A lysine stands out from the mostly hydrophobic binding site on this target, an SCP2 domain-containing protein from Candidatus Marsarchaeota. It forms the only salt bridge with the starting design, a 67-residue minibinder that lays its first helix along the site and brings its second against one edge.

Target: MQKLYQKHFMCAMRSCLMEDPATVLEEVIKNALTDPSNKQKIKGLNKTLQFKPSGADPFYLEIANDTATVKKGNAQNAVATIIMSAQDMVDMFRGKLNPISAFMSGRLRVEGNLFEAQSLAALLG

Starting binder: MSEEEKREWLNQLNLLREALEIIYLNRIGALSAQGGAGAAEVRRLEREKRQARRDIARMKREVREAP

This is the structural model for those sequences.
Amino acid sequence: MQKLYQKHFMCAMRSCLMEDPATVLEEVIKNALTDPSNKQKIKGLNKTLQFKPSGADPFYLEIANDTATVKKGNAQNAVATIIMSAQDMVDMFRGKLNPISAFMSGRLRVEGNLFEAQSLAALLG
Amino acid sequence: MSEEEKREWLNQLNLLREALEIIYLNRIGALSAQGGAGAAEVRRLEREKRQARRDIARMKREVREAP
Repeated sequence: MQKLYQKHFMCAMRSCLMEDPATVLEEVIKNALTDPSNKQKIKGLNKTLQFKPSGADPFYLEIANDTATVKKGNAQNAVATIIMSAQDMVDMFRGKLNPISAFMSGRLRVEGNLFEAQSLAALLG
Repeated sequence: MSEEEKREWLNQLNLLREALEIIYLNRIGALSAQGGAGAAEVRRLEREKRQARRDIARMKREVREAP
């Protein structure tokens, strides 16, 4: 009885308590950067990607200075903004949602101006 | 489709391409750090990334050629 109740409670809590997409992305990146070959892949890269999940706070991924950092809020120099529900965003980071399929179905929208973002970064840099 | 609408779609597809390169970099990197159990999934994600690049290129051609 108690074991079955605890299992049902844990399943219900997962259904009601959705993972925070910023926290998931931090976990994915932390794991990736434990490998020096992955650090080499981002060497010299200077790009910022904004995420605006519906149902969670905005955050952005900043790749600069040979590292990748998740930061809360809105970036000034993002190359693009990804807009999707918080649940779909978590599924995408976990590899459960194909980004092209999401874009085609309207579940993922992208906004931004590549020229304006590059110009602003150059001005501030 | 108007020329302005074509430019807006092409801009969005270019932005999507940039975003997906970063997203796949993170997903593949996390799995490659796990070693052998992740190697098959890394190969799957590499194929998925290549297909995504082809899909975006095809969509850009369709926008440029739209009447």

Every structure and outcome here comes from computation rather than measurement. Each candidate changes the binder and is compared with the reference, the best design up to that point.

Problem: With methionine in place of Arg27, is binding tighter or looser?

Solution: Far tighter, by prediction. On the first helix, Arg27 rests against the target's Gly95, whereas methionine meets the target's Phe93. An uncharged, flexible chain probably suits that aromatic neighbour better. The binder's Arg44 also gains a hydrogen bond to the Gly95 backbone. This candidate becomes the reference.

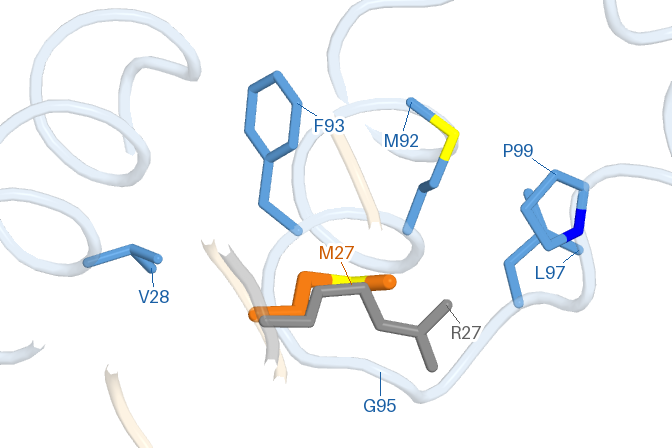
Methionine in place of Arg27 near the target's Phe93 and Gly95, with the old side chain gray, the new one orange and target residues blue. Here and below, any dashes link polar atoms that lie close in one sampled model; some don't hold up in repeat predictions, and the text doesn't count them.

Problem: How do lysine in place of Glu18, glycine in place of Ala19 and threonine in place of Ile23 alter the interaction?

Solution: The predicted interaction is greatly diminished. In the reference, Glu18 pairs with the target's Lys47, while Ala19 and Ile23 cover its Leu49, Phe51, Ile82 and Met92. The candidate cannot be placed reliably, but charge reversal, a floppier helix and lost hydrophobic surface could all contribute.

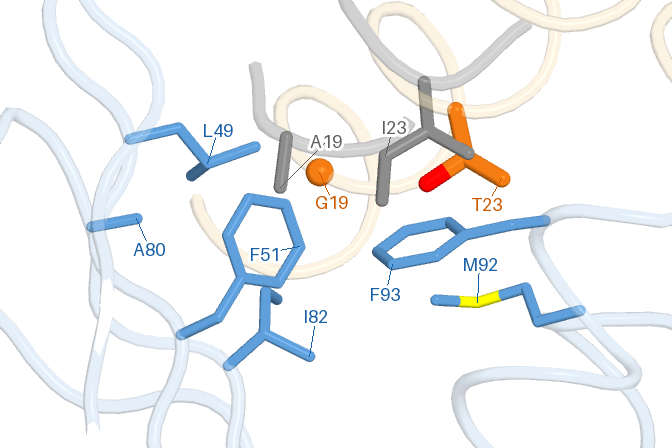
Threonine in place of Ile23 and glycine in place of Ala19, overlaid on the reference pose near the target's Leu49, Ile82 and Met92.

Problem: Do valine in place of Ala19, phenylalanine in place of Asn26 and glutamate in place of Asp55 make a better, worse or equivalent binder?

Solution: A better binder, as modelled. Asn26 touches only the target's Ile29, but phenylalanine also reaches Leu33, Ile42, Leu61, Ile63 and Ala68. Val19 stays on the target's Ile82, and Glu55 on its Ile100. Filling the hydrophobic pocket is a plausible cause, though no change is isolated. All three enter the reference.

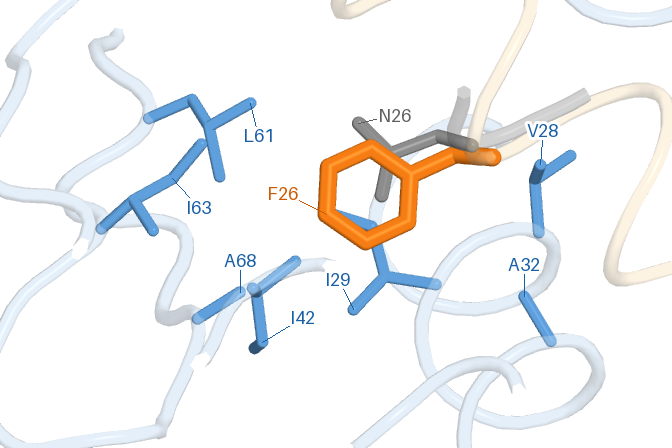
Phenylalanine in place of Asn26 among the target's Ile29, Ile42, Leu61 and Ile63.

Problem: Does arginine in place of Glu48 lose, keep or gain affinity?

Solution: Predicted affinity is preserved. This second-helix glutamate only grazes the target's Asn98 and Pro99. Arginine lies against Asn98 and hydrogen-bonds to the target's Gly95 backbone, to no evident benefit, so Glu48 stays.

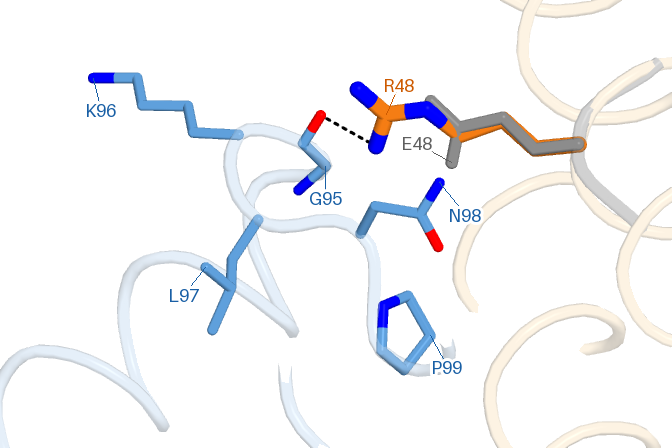
Arginine in place of Glu48 beside the target's Gly95 and Asn98.

Problem: Does binding get worse or better with arginine in place of Glu48, tryptophan in place of Ala52 and leucine in place of Ile56?

Solution: Most likely neither, by prediction. Arginine bonds to the target's backbone at Gly95 and Leu97. Positions 52 and 56 keep touching the target's Ile100, and tryptophan reaches its Pro99 as the binder's Tyr24 leaves it. The reference stands.

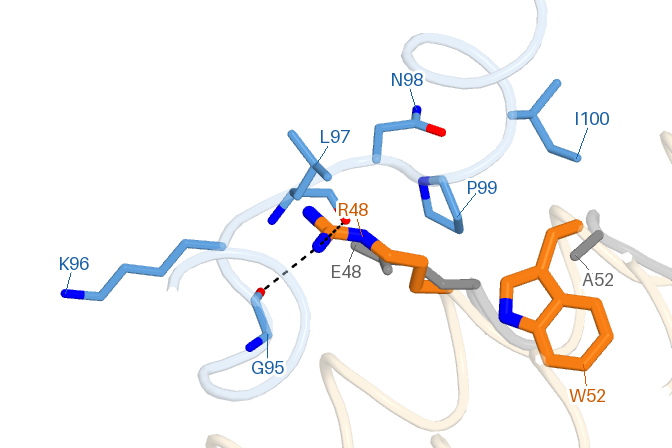
Arginine in place of Glu48 and tryptophan in place of Ala52 near the target's Gly95, Leu97 and Pro99.

Problem: Is the candidate with phenylalanine in place of Ile56 a tighter or looser binder?

Solution: Looser, as computed. Both side chains lean on the target's Ile100 from the second helix, so the contacts do not explain the loss.

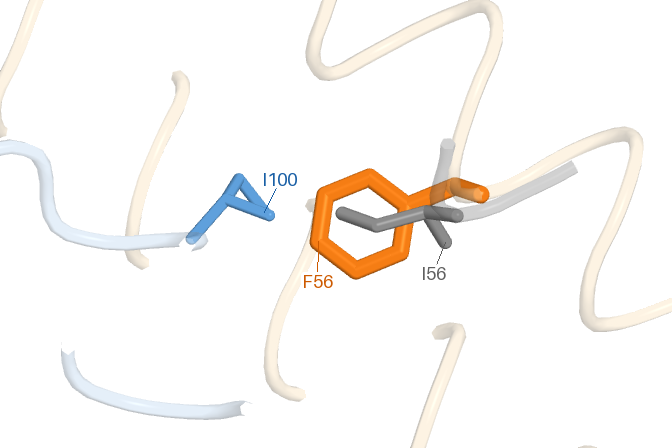
Phenylalanine in place of Ile56 beside the target's Ile100.

Problem: How does tryptophan in place of Ala52, on its own, alter the interaction?

Solution: It leaves the modelled interaction essentially unaltered. The ring keeps alanine's contact with the target's Ile100 and again takes over Pro99 from the binder's Tyr24, perhaps an even trade. Ala52 stays.

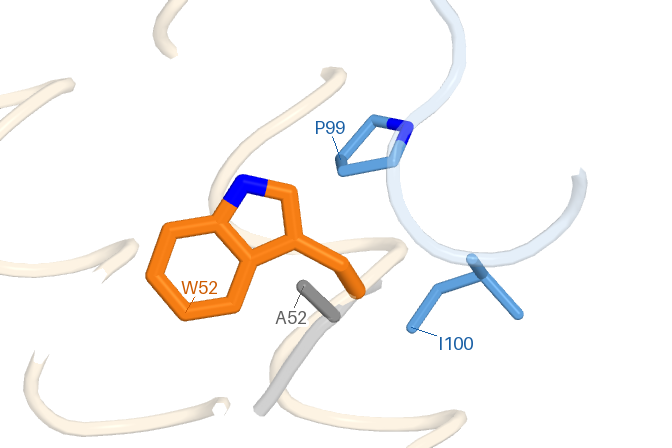
Tryptophan in place of Ala52 beside the target's Pro99 and Ile100.

Problem: With glutamate in place of Leu15, tyrosine in place of Leu20 and leucine in place of Ile23, is the binder better, worse or equivalent?

Solution: Worse, by prediction. Leu15 covers the target's Val110, Glu111 and Gly112, which glutamate abandons for Ala80. Tyr20 and Leu23 keep their predecessors' partners and add the target's Ile100 and Phe93, respectively. A carboxylate may sit poorly on a hydrophobic patch beside an acidic residue, although the other changes could share the blame.

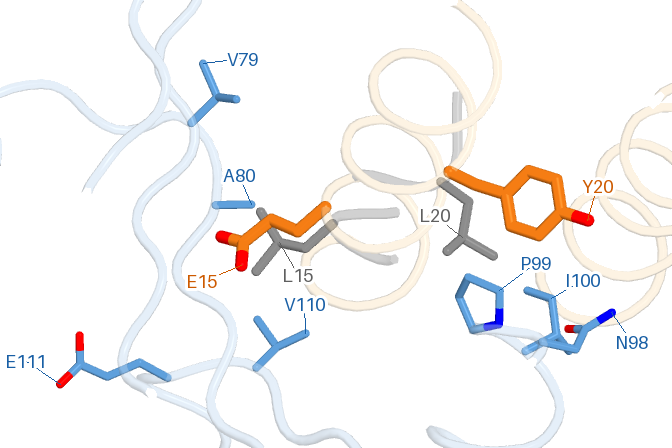
Glutamate in place of Leu15 and tyrosine in place of Leu20 near the target's Ala80, Pro99 and Val110.

Problem: Is affinity lost, kept or gained with isoleucine in place of Gln12, leucine in place of Phe26 and serine in place of Arg44?

Solution: Computed affinity is preserved. Position 12 still touches the target's Phe103, but Leu26 retains only Ile29 in the target's pocket, and Ser44 drops the bond to its Gly95. The contacts do not show why these losses are tolerated. The reference is unchanged.

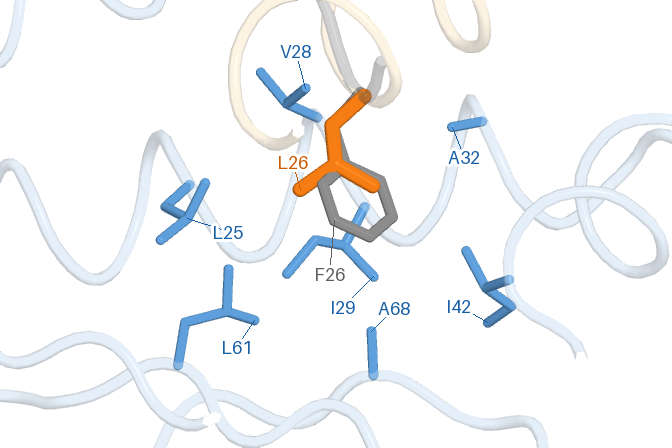
Leucine in place of Phe26 near the target's Ile29, Ile42 and Leu61.

Problem: Does binding get worse or better with arginine in place of Asn11, isoleucine in place of Leu16 and leucine in place of Ala33?

Solution: Worse is the expectation. Arginine gives up the target's Leu114, isoleucine keeps its Phe103 and Val110, and leucine presses closer to its Asn31 and Thr34. The binder shifts, and its Gly29 loses a backbone hydrogen bond to the target's Asn38. That reseating may matter more than any one side chain.

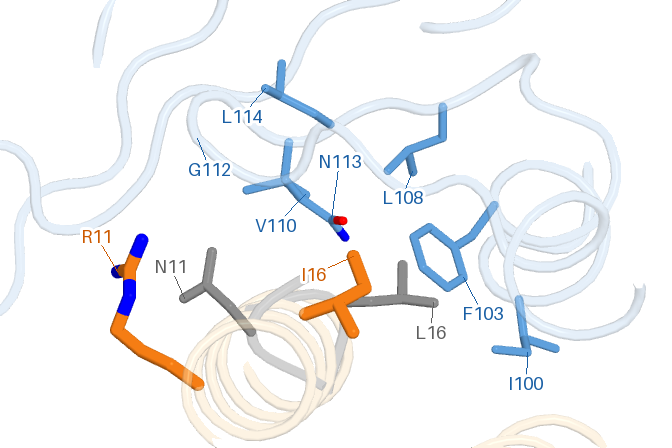
Isoleucine in place of Leu16 and arginine in place of Asn11 near the target's Phe103, Val110 and Leu114.

Problem: Does glutamine in place of Pro67 give a tighter or looser binder?

Solution: Neither; predicted affinity roughly matches the reference. The binder's last residue makes no lasting contact with the target in either form, and proline stays.

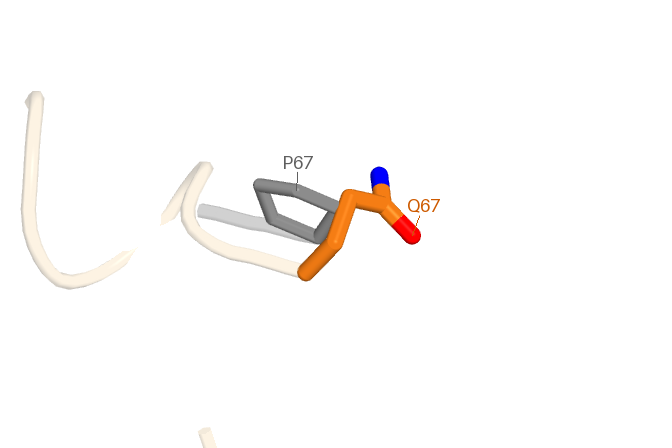
Glutamine in place of Pro67, with no target residue near enough to draw.

Problem: How do phenylalanine in place of Leu15, tryptophan in place of Tyr24 and leucine in place of Glu55 alter the interaction?

Solution: The computed interaction is sharply diminished. Phe15 spreads onto the target's Val79, Ala80 and Ala117, Trp24 mostly loses tyrosine's hold on its Pro99, and Leu55 remains on its Ile100. The larger rings may fit poorly, but the contacts hardly account for so large a drop.

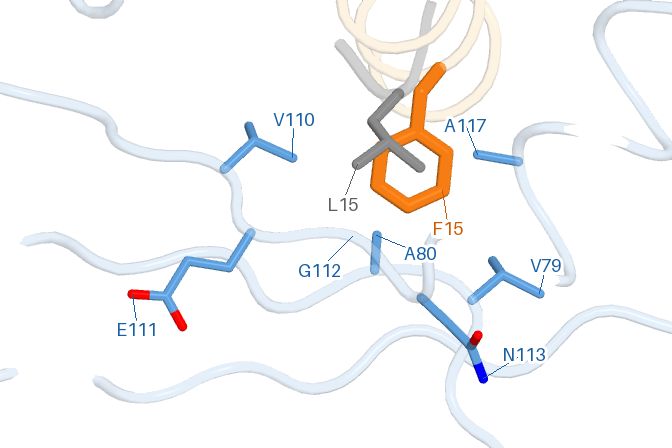
Phenylalanine in place of Leu15 among the target's Val79, Ala80, Val110 and Ala117.

Problem: Is the binder better, worse or equivalent with alanine in place of Gly29?

Solution: Equivalent, as modelled. Glycine's backbone hydrogen bond to the target's Asn38 gives way to packing against that residue and Ala32. There seems to be room for a methyl group but no reward, so Gly29 stays.

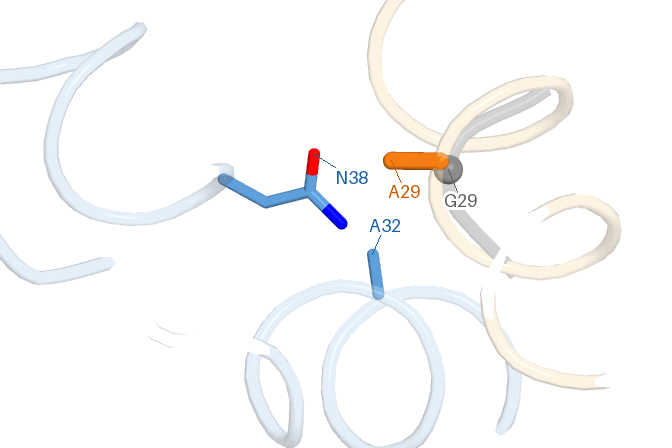
Alanine in place of Gly29 beside the target's Ala32 and Asn38.

Problem: Is affinity lost, kept or gained with glutamate in place of Leu16, tyrosine in place of Phe26 and asparagine in place of Met27?

Solution: Much predicted affinity is lost. Glu16 brings a charge to leucine's spot on the target's Phe103 and Val110. Tyr26 keeps only Ile29 and Leu33 of the target's pocket, while Asn27 stays by its Phe93 and bonds to its Met92 backbone. Together, these polar groups probably pay heavily for leaving water.

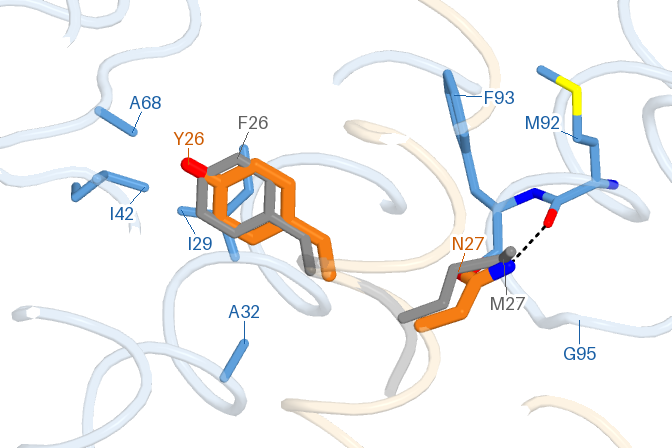
Tyrosine in place of Phe26 and asparagine in place of Met27 near the target's Ile29, Met92 and Phe93.

Problem: Does binding get worse or better with aspartate in place of Leu20, isoleucine in place of Phe26 and alanine in place of Gly29?

Solution: Worse, the prediction suggests. Position 20 moves from the target's Pro99 to Ile100, now carrying a charge, and Ile26 leaves the pocket for the target's Leu25 and Val28. Ala29 is neutral alone, which points toward the other two changes.

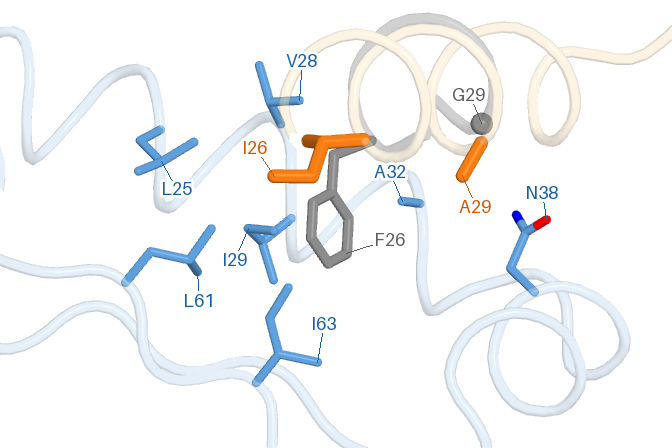
Isoleucine in place of Phe26 and alanine in place of Gly29 near the target's Leu25, Val28 and Asn38.

Problem: With leucine in place of Trp9, is binding tighter or looser?

Solution: Neither, as computed. Leucine loses tryptophan's contact with the target's Phe103, perhaps cheaply because the binder's Gln12, Leu13 and Leu16 also cover that ring. Trp9 stays.

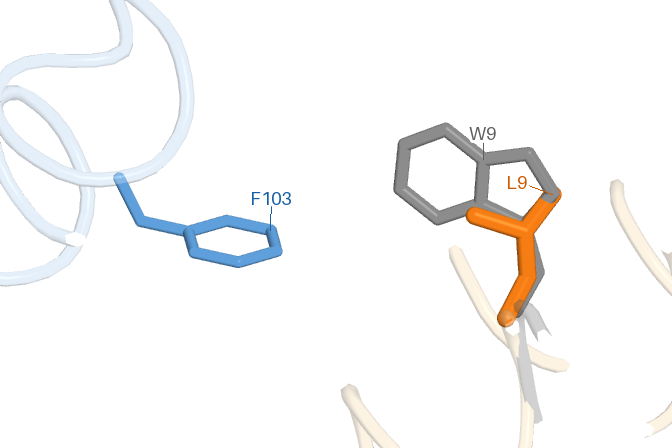
Leucine in place of Trp9 near the target's Phe103.

Problem: How do leucine in place of Tyr24, isoleucine in place of Phe26 and valine in place of Ala52 alter the interaction?

Solution: The modelled interaction is greatly diminished. Leu24 lets go of the target's Pro99 and Ile26 merely skims the pocket, while Val52 stays on the target's Ile100. The binder also shifts, pulling its Leu15 off the target's Val110 and Gly112, so the damage appears spread along the first helix.

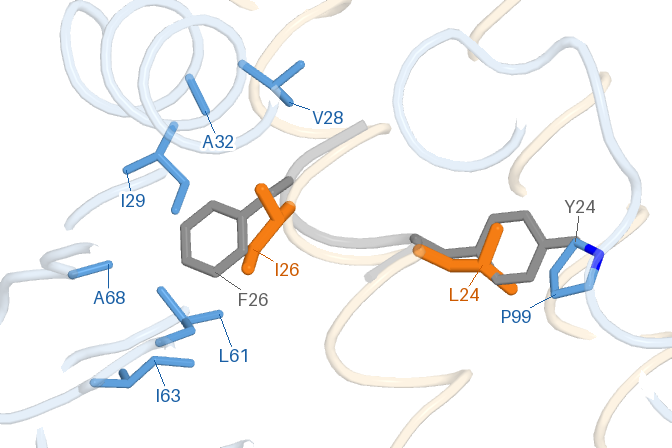
Isoleucine in place of Phe26 and leucine in place of Tyr24 near the target's Ile29, Leu61 and Pro99.

Problem: Do serine in place of Asn14, alanine in place of Leu15 and serine in place of Phe26 make a better, worse or equivalent binder?

Solution: A worse binder, by prediction. Position 14 has no stable partner either way. Ala15 swaps the target's Val110 patch for Ala80, and Ser26 only brushes the pocket's rim. Shrinking two hydrophobic side chains is the likely cost.

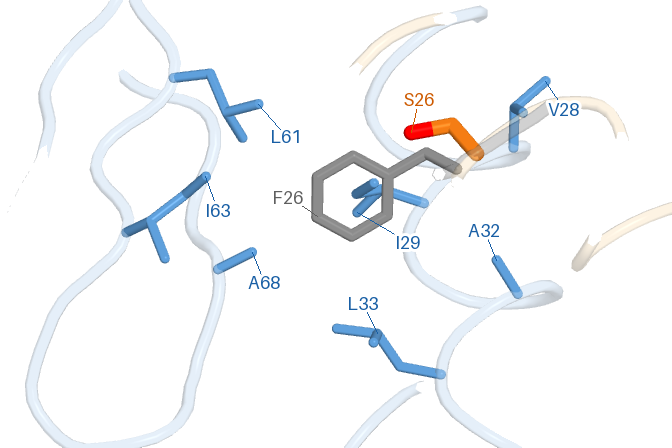
Serine in place of Phe26 near the target's Val28, Ile29 and Ala32.

The best design overall is the third candidate, predicted to bind far better than the start. It carries valine in place of Ala19, phenylalanine in place of Asn26, methionine in place of Arg27 and glutamate in place of Asp55.

Final binder: MSEEEKREWLNQLNLLREVLEIIYLFMIGALSAQGGAGAAEVRRLEREKRQARREIARMKREVREAP

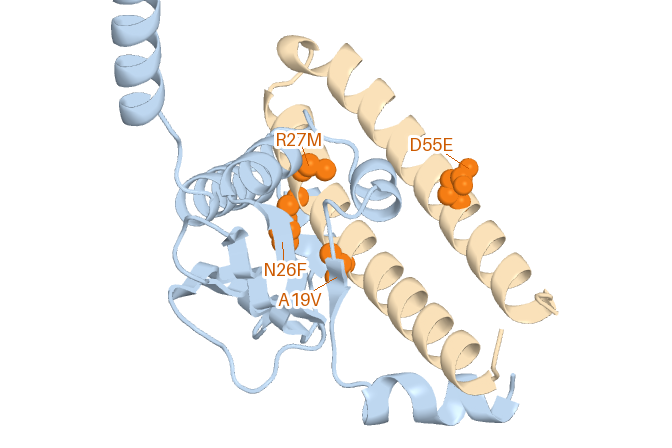
The final complex, with the target pale blue, the binder pale orange and side chains that differ from the start as orange spheres.

The predictions favor a continuous hydrophobic face on the binder's first helix: Leu15 and Leu16 on the target's Val110, Val19 on its Ile82, Ile23 on its Met92, and Leu20 and Tyr24 on its Pro99. The binder's Glu18 pairs with the target's Lys47 alongside. Methionine at binder position 27 has the clearest support, since the others change only in groups. At position 26, phenylalanine fills the pocket most fully and leucine is tolerated in one combination, while every candidate with isoleucine, tyrosine or serine there falls behind.

They disfavor combinations that put charged or polar groups on that face, shrink its side chains or enlarge positions 15 and 24 together. On the second helix, extra bulk or hydrogen bonds at positions 48 and 52 bring no predicted gain, and isoleucine is preferred to phenylalanine at position 56.